# Designing a minibinder for a DUF4202 protein

The target, a DUF4202 domain-containing protein from Actinomycetota: MDEVSDSGGVAESRAAIDAANAADPRSHDSEPLALAQGRRAEEWVVRLDPEASDALRLAARAHHLRRWALPRSDYPEGRTGYLRWRRAQRERHARDLAAILDEARVDGSVASRATQIVTKRGLGSDPEVQTFEDAVSLTFLETELRPVLDRLDDDTKAADIVAKTLAKMSAAGREQAAQVAATLGERSRRVFAEAEEAFAREGGNTG

The starting 69-residue binder: DEYESYTKEEEQAYNEIEDLVAAYFKRRGIEISSEEMHEIHKAYFEMWQEYAKKGRTKEFFRKLREKLR

Co-folded model of the target and the binder:
């Protein structure tokens, strides 16, 4: 019998994810960005679903696992290049997560499920993947919206990005997004309000 | 850092096209470069966009699955 239990292996895996992400040279509030995002996304998962599985929690913590190691600039400009980069990132996050979970001897069904969730397979039909999407979207609003606004000289484009993020979220997730937006700076709040209007004009999406 | 706006439908179509094209080459034992895969996928994605504007996404994927059998 392996002396490492699933709960011990889960804790070891969480620590390994954090250790890997601690090397992120980018920052959020003086903390490595991917580390902050992983912690925050798991916190959102638990807040959205207090009964969240270990697989879902681990997927959320790893959703940007070593993201800086595959730069956006290695991919073609434009929408298809962006989508190719995002898919490559999700596949890479899944591979790195699978290796961590295997090393920690996490139960195979938990490991398989976590790596499936981090690639978003089942979005639109799988409730755990929807909770994952909500959590990572909320984390985006908290950690990246302001940097996005600082780089864009076009609040309308920023609002379109946020509107499309809202369209991927459940109704419960969007309710939390509004609460998050209220805590942000004035420019972010204005952009979020414009995005809500745009989302409503497109017929809205219900969770 | 470049951010692109995209819809859930665009991401889903992107991924389904990738899966179909990758499986086609894998079944035939053909290796292609990342650059070749990108160009092939981009061409199908742009075709999908035109079908999607006309509400014909199901027809697009029916034809693509047949072509890539």
């Amino acid at each position: 019998m392996d002396e490492v239990s699933d709960s011990g292996g889960v804790a070891e895996s969480r620590a390994a994810i954090d250790a890997a992400n601690a090397a992120d040279p980018r920052s959020h509030d003086s903390e490595p960005l991917a580390l902050a995002q992983g912690r925050r996304a798991e916190e959102w998962v638990v807040r959205l679903d207090p009964e969240a599985s270990d697989a879902l929690r681990l997927a959320a913590r790893a959703h940007h696992l070593r993201r800086w190691a595959l730069p956006r600039s290695d991919y073609p400009e434009g929408r298809t290049g962006y989508l190719r980069w995002r898919r490559a990132q999700r596949e890479r996050h899944a591979r790195d997560l699978a290796a961590i979970l295997d090393e920690a001897r996490v139960d195979g069904s938990v490991a398989s499920r976590a790596t499936q969730i981090v690639t978003k397979r089942g979005l639109g039909s799988d409730p755990e993947v929807q909770t994952f999407e909500d959590a990572v979207s909320l984390t985006f609003l908290e950690t990246e919206l302001r940097p996005v606004l600082d780089r864009l000289d076009d609040d309308t484009k920023a609002a379109d990005i946020v509107a499309k993020t809202l369209a991927k979220m459940s109704a419960a997730g969007r309710e939390q997004a509004a609460q998050v937006a209220a805590t942000l700076g004035e420019r972010s709040r204005r952009v979020f309000a414009e995005a809500e209007e745009a989302f409503a004009r497109e017929g809205g999406n219900t969770g | 850092d470049e951010y692109e706006s995209y819809t859930k439908e665009e991401e889903q179509a992107y991924n389904e096209i990738e899966d179909l094209v990758a499986a086609y080459f894998k079944r035939r034992g053909i290796e292609i470069s990342s650059e070749e895969m990108h160009e092939i996928h981009k061409a199908y994605f742009e075709m999908w966009q035109e079908y999607a504007k006309k509400g014909r996404t199901k027809e697009f994927f029916r034809k693509l699955r047949e072509k890539l059998r």

The target's site centres on an arginine-rich helix running through Arg79, Arg84 and Arg87, with a second patch around Asp160, Lys164 and Lys168. The binder meets it with an N-terminal loop and two helices.

All structures and binding outcomes here are computer predictions, with designs judged by how a model scores their interfaces. Each mutant is made from the best design so far, called the reference, and compared with it. Substitutions are always in the binder.

## Along the arginine-rich helix

Problem: What does Met37Glu, in helix 2, do?

Solution: It ranks about the same, so the reference stays. Methionine only grazes the target's Arg84, whereas glutamate forms a salt bridge with it. Meanwhile the target's Arg87 gains a bridge to binder Glu18 and loses a hydrogen bond to binder Asn15.

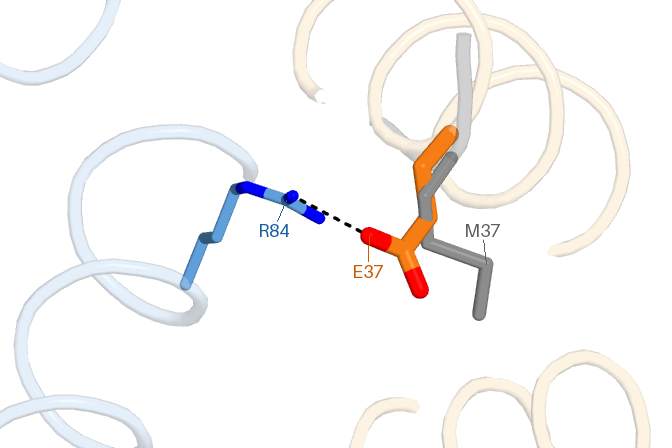
Met37Glu beside target Arg84, with the old side chain gray, the new one orange and target residues blue. Each close-up shows one of several predicted models, with close polar atoms joined by dashes; only those that persist from model to model count as bonds in the text.

Problem: How does Ser5Lys/His38Tyr, in the loop and helix 2, fare?

Solution: It underperforms badly in silico. In the reference, Ser5 hydrogen-bonds to the target's Asp160 and Lys164, and His38 rests on its Pro76, Thr80 and Arg84. The mutant cannot be placed reliably, so crowding by lysine is only a guess.

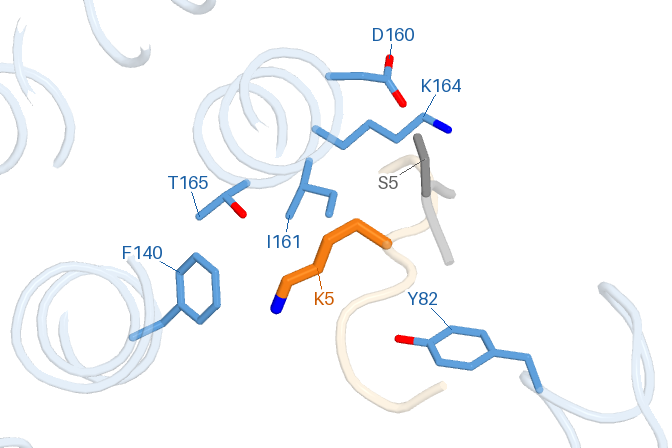
Ser5Lys among target residues including Asp160, Ile161 and Lys164.

Problem: What about Ser5Tyr/Asp19Trp, in the loop and helix 1?

Solution: It ranks far worse, and its pose is uncertain. Ser5 again gives way to something large, and tryptophan cannot reproduce Asp19's salt bridge to the target's Arg87. Either could be responsible.

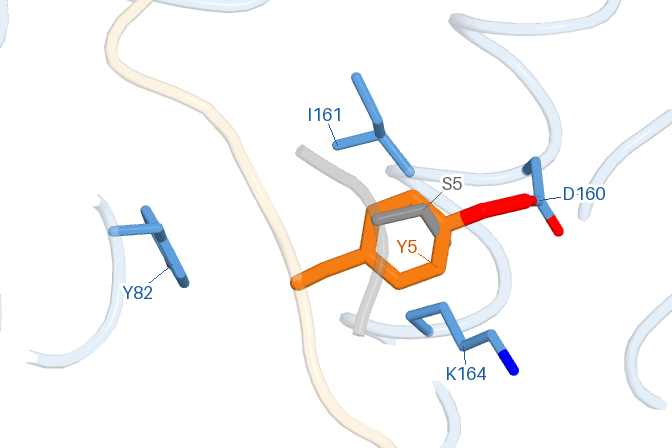
Ser5Tyr with target Tyr82, Asp160, Ile161 and Lys164.

Problem: Where does Glu10Asp/Glu18Tyr, both in helix 1, rank?

Solution: Roughly level with the reference, which is kept. The shorter Asp10 still pairs with the target's Arg79 but no longer lies against it. Tyr18 still touches target Arg87 but, being neutral, gives up the bridge to Arg84.

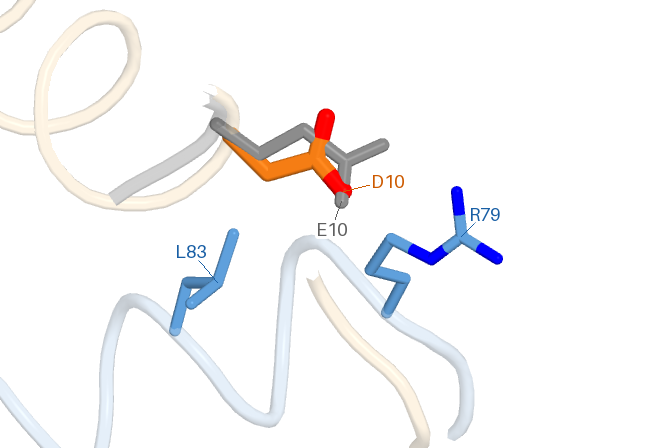
Glu10Asp with target Arg79 and Leu83.

Problem: What follows from Ser34Tyr, in helix 2?

Solution: The modelled interaction gets weaker. Serine scarcely reaches the target's Arg84, while tyrosine lies against both it and Tyr75. The added contact does not explain the decline.

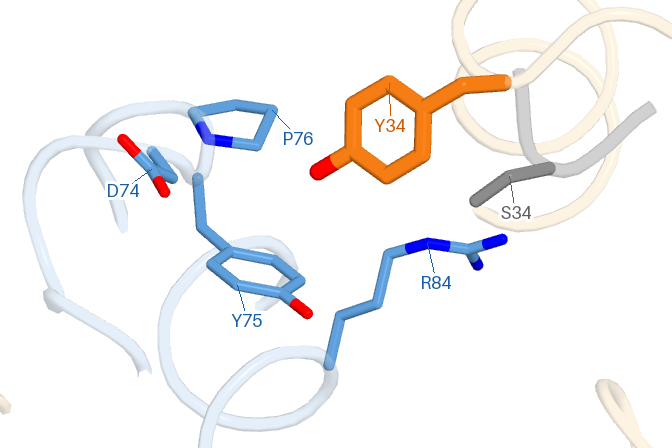
Ser34Tyr with target Asp74, Tyr75, Pro76 and Arg84.

Problem: How does Glu2Ile/Glu11Gln, in the loop and helix 1, compare?

Solution: It is far inferior by the score, with no dependable pose. In the reference, Glu2 touches the target's Arg72, and Glu11 bridges its Arg86 and Arg90. Neutralizing Glu11 is a plausible cause, though it is not tested alone.

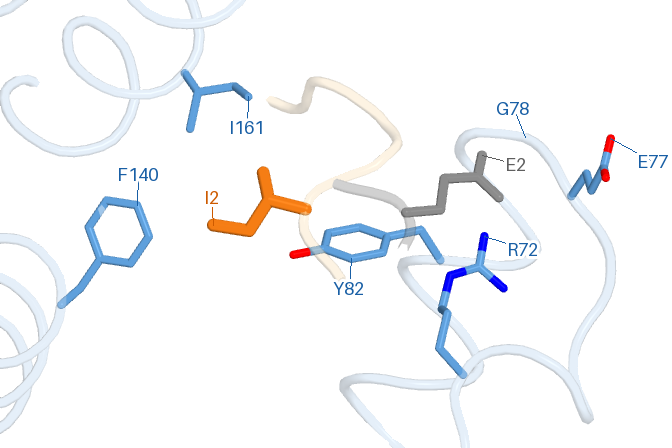
Glu2Ile, laid onto the earlier design's pose, near target Arg72, Glu77 and Tyr82.

Problem: And Asp19Tyr/Ser34Tyr, in helices 1 and 2?

Solution: The mutant ranks far worse and cannot be docked with confidence. Since Ser34Tyr alone costs less, losing Asp19's salt bridge to target Arg87 probably adds to the damage.

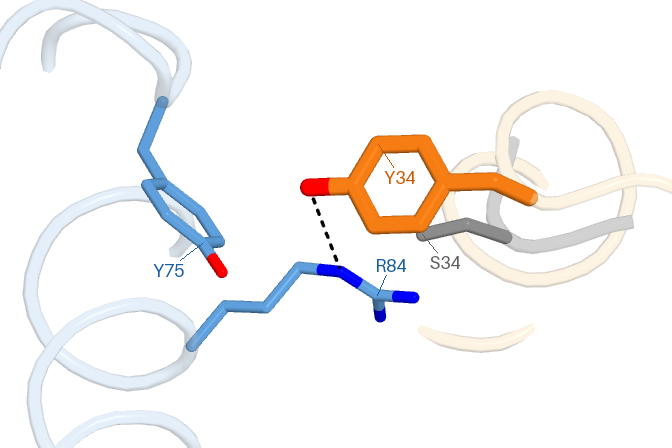
Ser34Tyr with target Tyr75 and Arg84.

Problem: What does the charge swap Lys8Glu/Glu10Lys do in helix 1?

Solution: It greatly weakens the modelled interaction. Position 8 touches the target's Leu123 either way, but Lys10 replaces a salt bridge to target Arg79 with a nearby positive charge. Repulsion probably contributes.

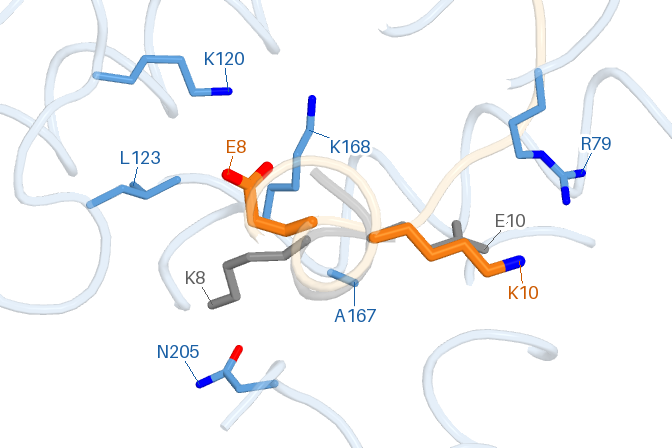
Lys8Glu/Glu10Lys with target residues including Arg79, Leu123 and Lys168.

## Around target Gly78, Gly81 and Leu123

Problem: How does Glu4Tyr, in the loop, fare?

Solution: It underperforms in silico. Tyrosine keeps glutamate's contacts with target Gly78, Arg79 and Tyr82 and adds a hydrogen bond to the Gly78 backbone. Losses elsewhere may outweigh this: binder Tyr3's bond to target Glu144, and binder Glu11's contact with target Leu83.

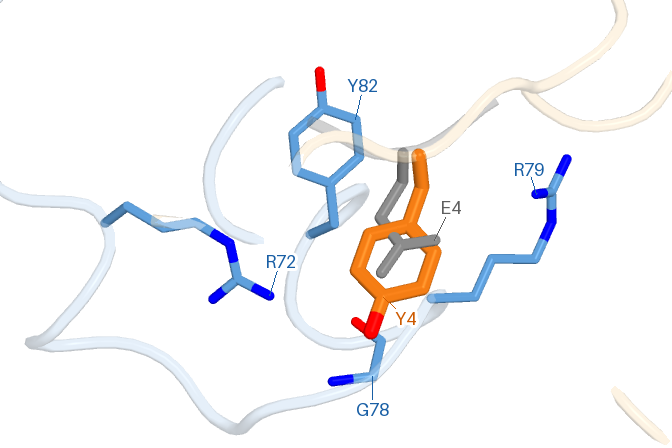
Glu4Tyr with target Arg72, Gly78, Arg79 and Tyr82.

Problem: What about Met37Gln/His38Tyr, both in helix 2?

Solution: This mutant ranks better and becomes the reference. Position 37 still only skims the target's Arg84. Tyr38 keeps histidine's contacts, and its longer side chain also reaches target Gly81, hydrogen-bonding to the backbone. Binder Ser34 and His41 gain bonds to Arg84. The contacts point toward tyrosine, but neither substitution is isolated.

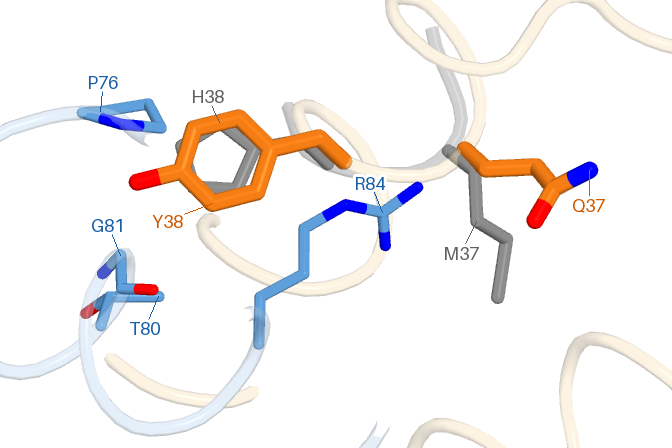
Met37Gln/His38Tyr with target Pro76, Thr80, Gly81 and Arg84.

Problem: What follows from Lys8Met, in helix 1?

Solution: The modelled interaction gets stronger, and Met8 is carried forward. In this reference, lysine only brushes the target's Ala167 and Lys168, whereas methionine settles against its Leu123 and Lys168. An uncharged, greasy chain plausibly suits a spot between leucine and lysine.

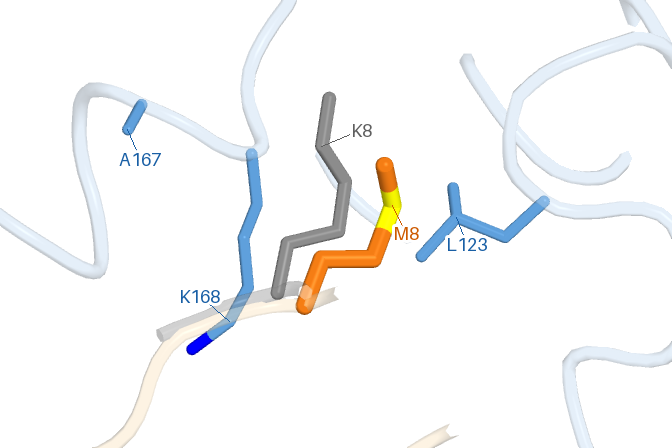
Lys8Met with target Leu123, Ala167 and Lys168.

Problem: Where does Met8Asp/Lys42Ser, in helices 1 and 2, rank?

Solution: Far worse than the reference. Asp8 keeps contact with target Lys168 but loses Leu123, and Ser42 hardly reaches target Thr80, where lysine rested. Both shorter chains give up packing, so both may contribute.

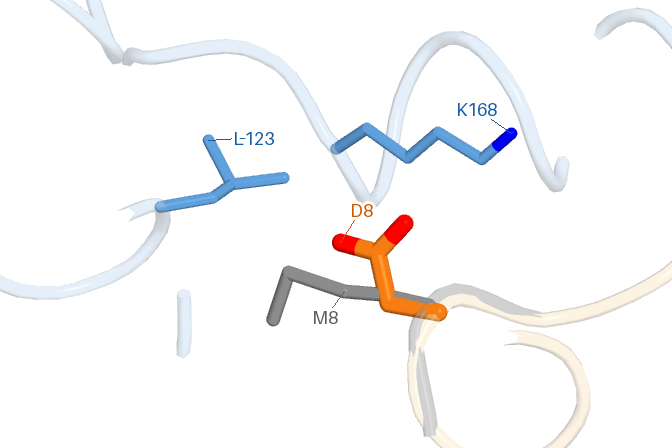
Met8Asp with target Leu123 and Lys168.

Problem: How does Ser34Gln/Tyr38Met, in helix 2, compare?

Solution: By the score, it is inferior. Gln34 preserves serine's hydrogen bond to the target's Arg84. Met38 still touches target Pro76 and Arg84 but loses Thr80 and Gly81, suggesting that tyrosine's ring and hydroxyl matter.

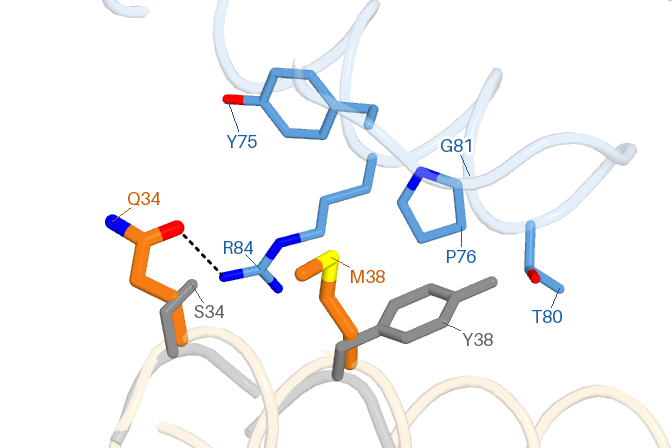
Ser34Gln/Tyr38Met with target Tyr75, Pro76, Thr80, Gly81 and Arg84.

## The binder's loop and the helix faces near target Arg84 and Arg87

Problem: What does Glu4Tyr/His41Glu, in the loop and helix 2, do?

Solution: It outperforms the reference in silico and replaces it. Glu41 turns histidine's hydrogen bond with target Arg84 into a salt bridge. Tyr4 trades a bridge to target Lys157 for a bond to the Gly78 backbone, and binder Glu10 loses its bridge to target Arg79. Glu4Tyr alone ranks worse, so Glu41 may drive the gain, although that comparison uses an earlier reference.

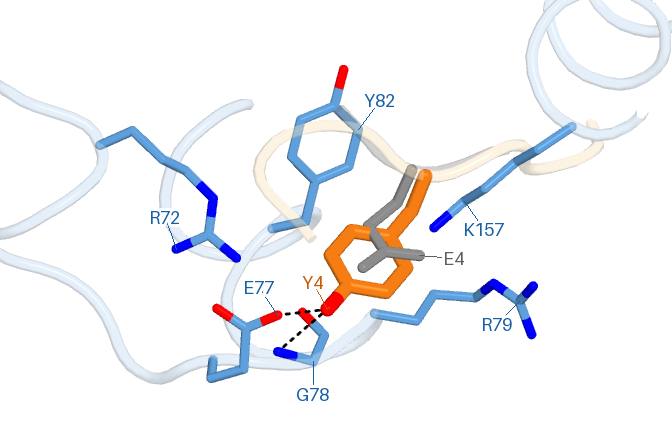
Glu4Tyr with target residues including Gly78, Arg79, Tyr82 and Lys157.

Problem: And Asp1Gly/Glu41Asp, at the N terminus and in helix 2?

Solution: The modelled interaction becomes much weaker. Position 1 makes little contact either way, but Asp41 loses the bridge to target Arg84, perhaps because it is one carbon shorter. The pose also shifts, and binder Tyr4 and Ser5 lose hydrogen bonds, so the cause is not settled.

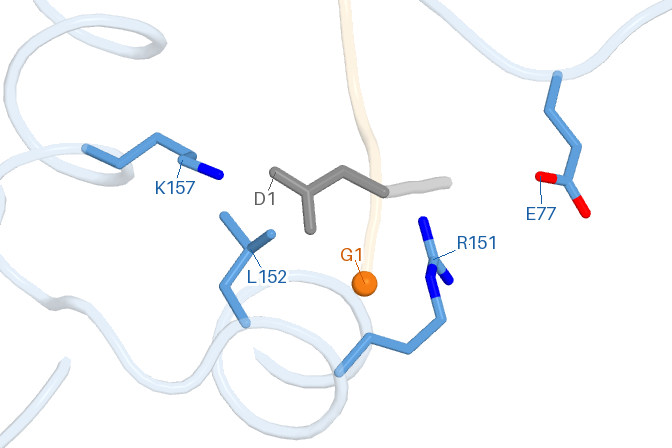
Asp1Gly with target Glu77, Arg151, Leu152 and Lys157.

Problem: How does Tyr6Trp/Glu18Lys, in the loop and helix 1, fare?

Solution: It ranks worse. Tryptophan keeps tyrosine's packing against target Tyr82, Leu83, Arg86 and Lys168 but loses the hydrogen bond to Arg86. Lys18 forfeits a bridge to target Arg87 and brings positive charge near Arg84. Either change could hurt.

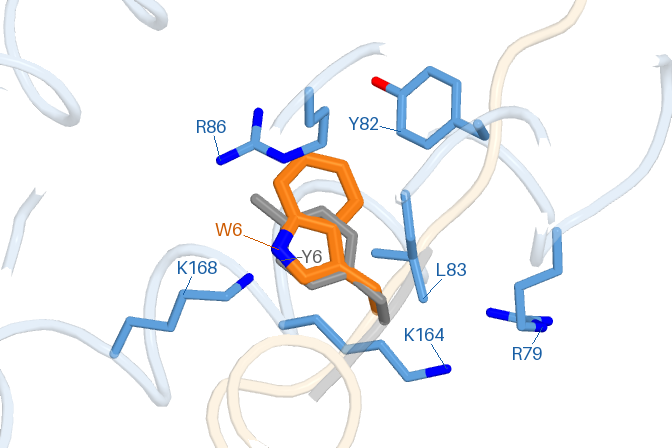
Tyr6Trp with target residues including Tyr82, Leu83, Arg86 and Lys168.

Problem: What follows from Glu2Leu, in the loop?

Solution: The score is essentially unchanged, and the reference stays. Glutamate only skirts the target, while leucine rests on its Arg72 and adds a backbone hydrogen bond there, with no evident benefit.

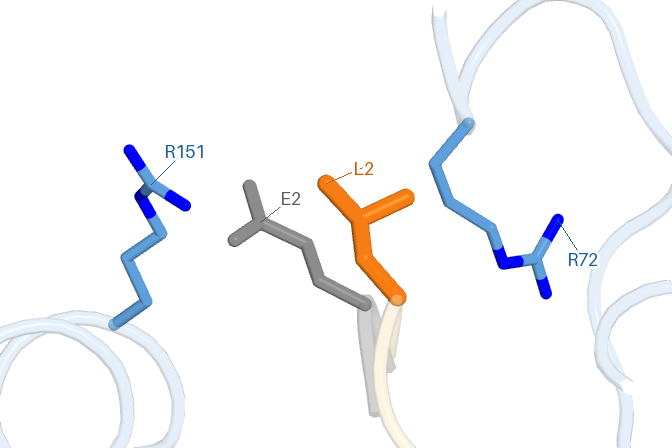
Glu2Leu with target Arg72 and Arg151.

Problem: What about Asn15Tyr/Gln37Tyr, in helices 1 and 2?

Solution: It underperforms by a wide margin in silico. Tyr15 keeps asparagine's contacts with target Arg87 and adds packing and a hydrogen bond at Leu83, while position 37 stays peripheral. However, binder Glu11 loses its bridge to target Arg86, and binder Met8 leaves target Gly124. The new bulk may disturb these neighbours.

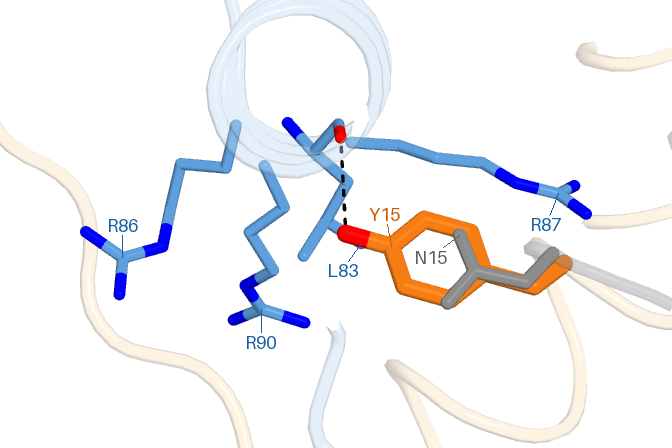
Asn15Tyr with target Leu83, Arg86, Arg87 and Arg90.

## The whole interface

The best design carries Glu4Tyr/Lys8Met/Met37Gln/His38Tyr/His41Glu and ranks far better than the start, with a confidently predicted interface.

Its sequence: DEYYSYTMEEEQAYNEIEDLVAAYFKRRGIEISSEEQYEIEKAYFEMWQEYAKKGRTKEFFRKLREKLR

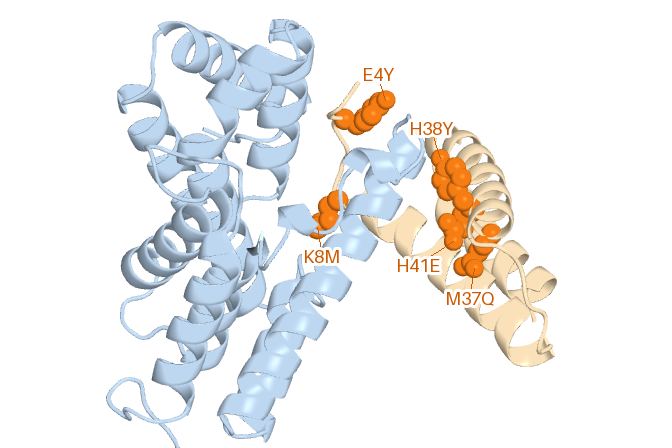
The final complex, with the target pale blue, the binder pale orange and side chains that differ from the start as orange spheres.

The predictions favor a binder that meets the target's arginines with acids: Glu11 for Arg86 and Arg90, Glu18 and Asp19 for Arg87, and Glu41, apparently needing its full length, for Arg84. They also favor hydrophobic Met8 against target Leu123, Tyr38 reaching the target's Gly81 backbone, and a long side chain such as Lys42 on target Thr80. In the binder's loop, they favor keeping small, polar Ser5 beside target Asp160 and hydrogen-bonding Tyr6 beside target Arg86.

They disfavor lysine at binder positions 10 and 18, acids at 8, and large side chains at 5, 15, 19 and 34, though most of this evidence comes from paired substitutions. Extra contact alone does not reliably strengthen predicted binding, so weigh each new contact against those it displaces.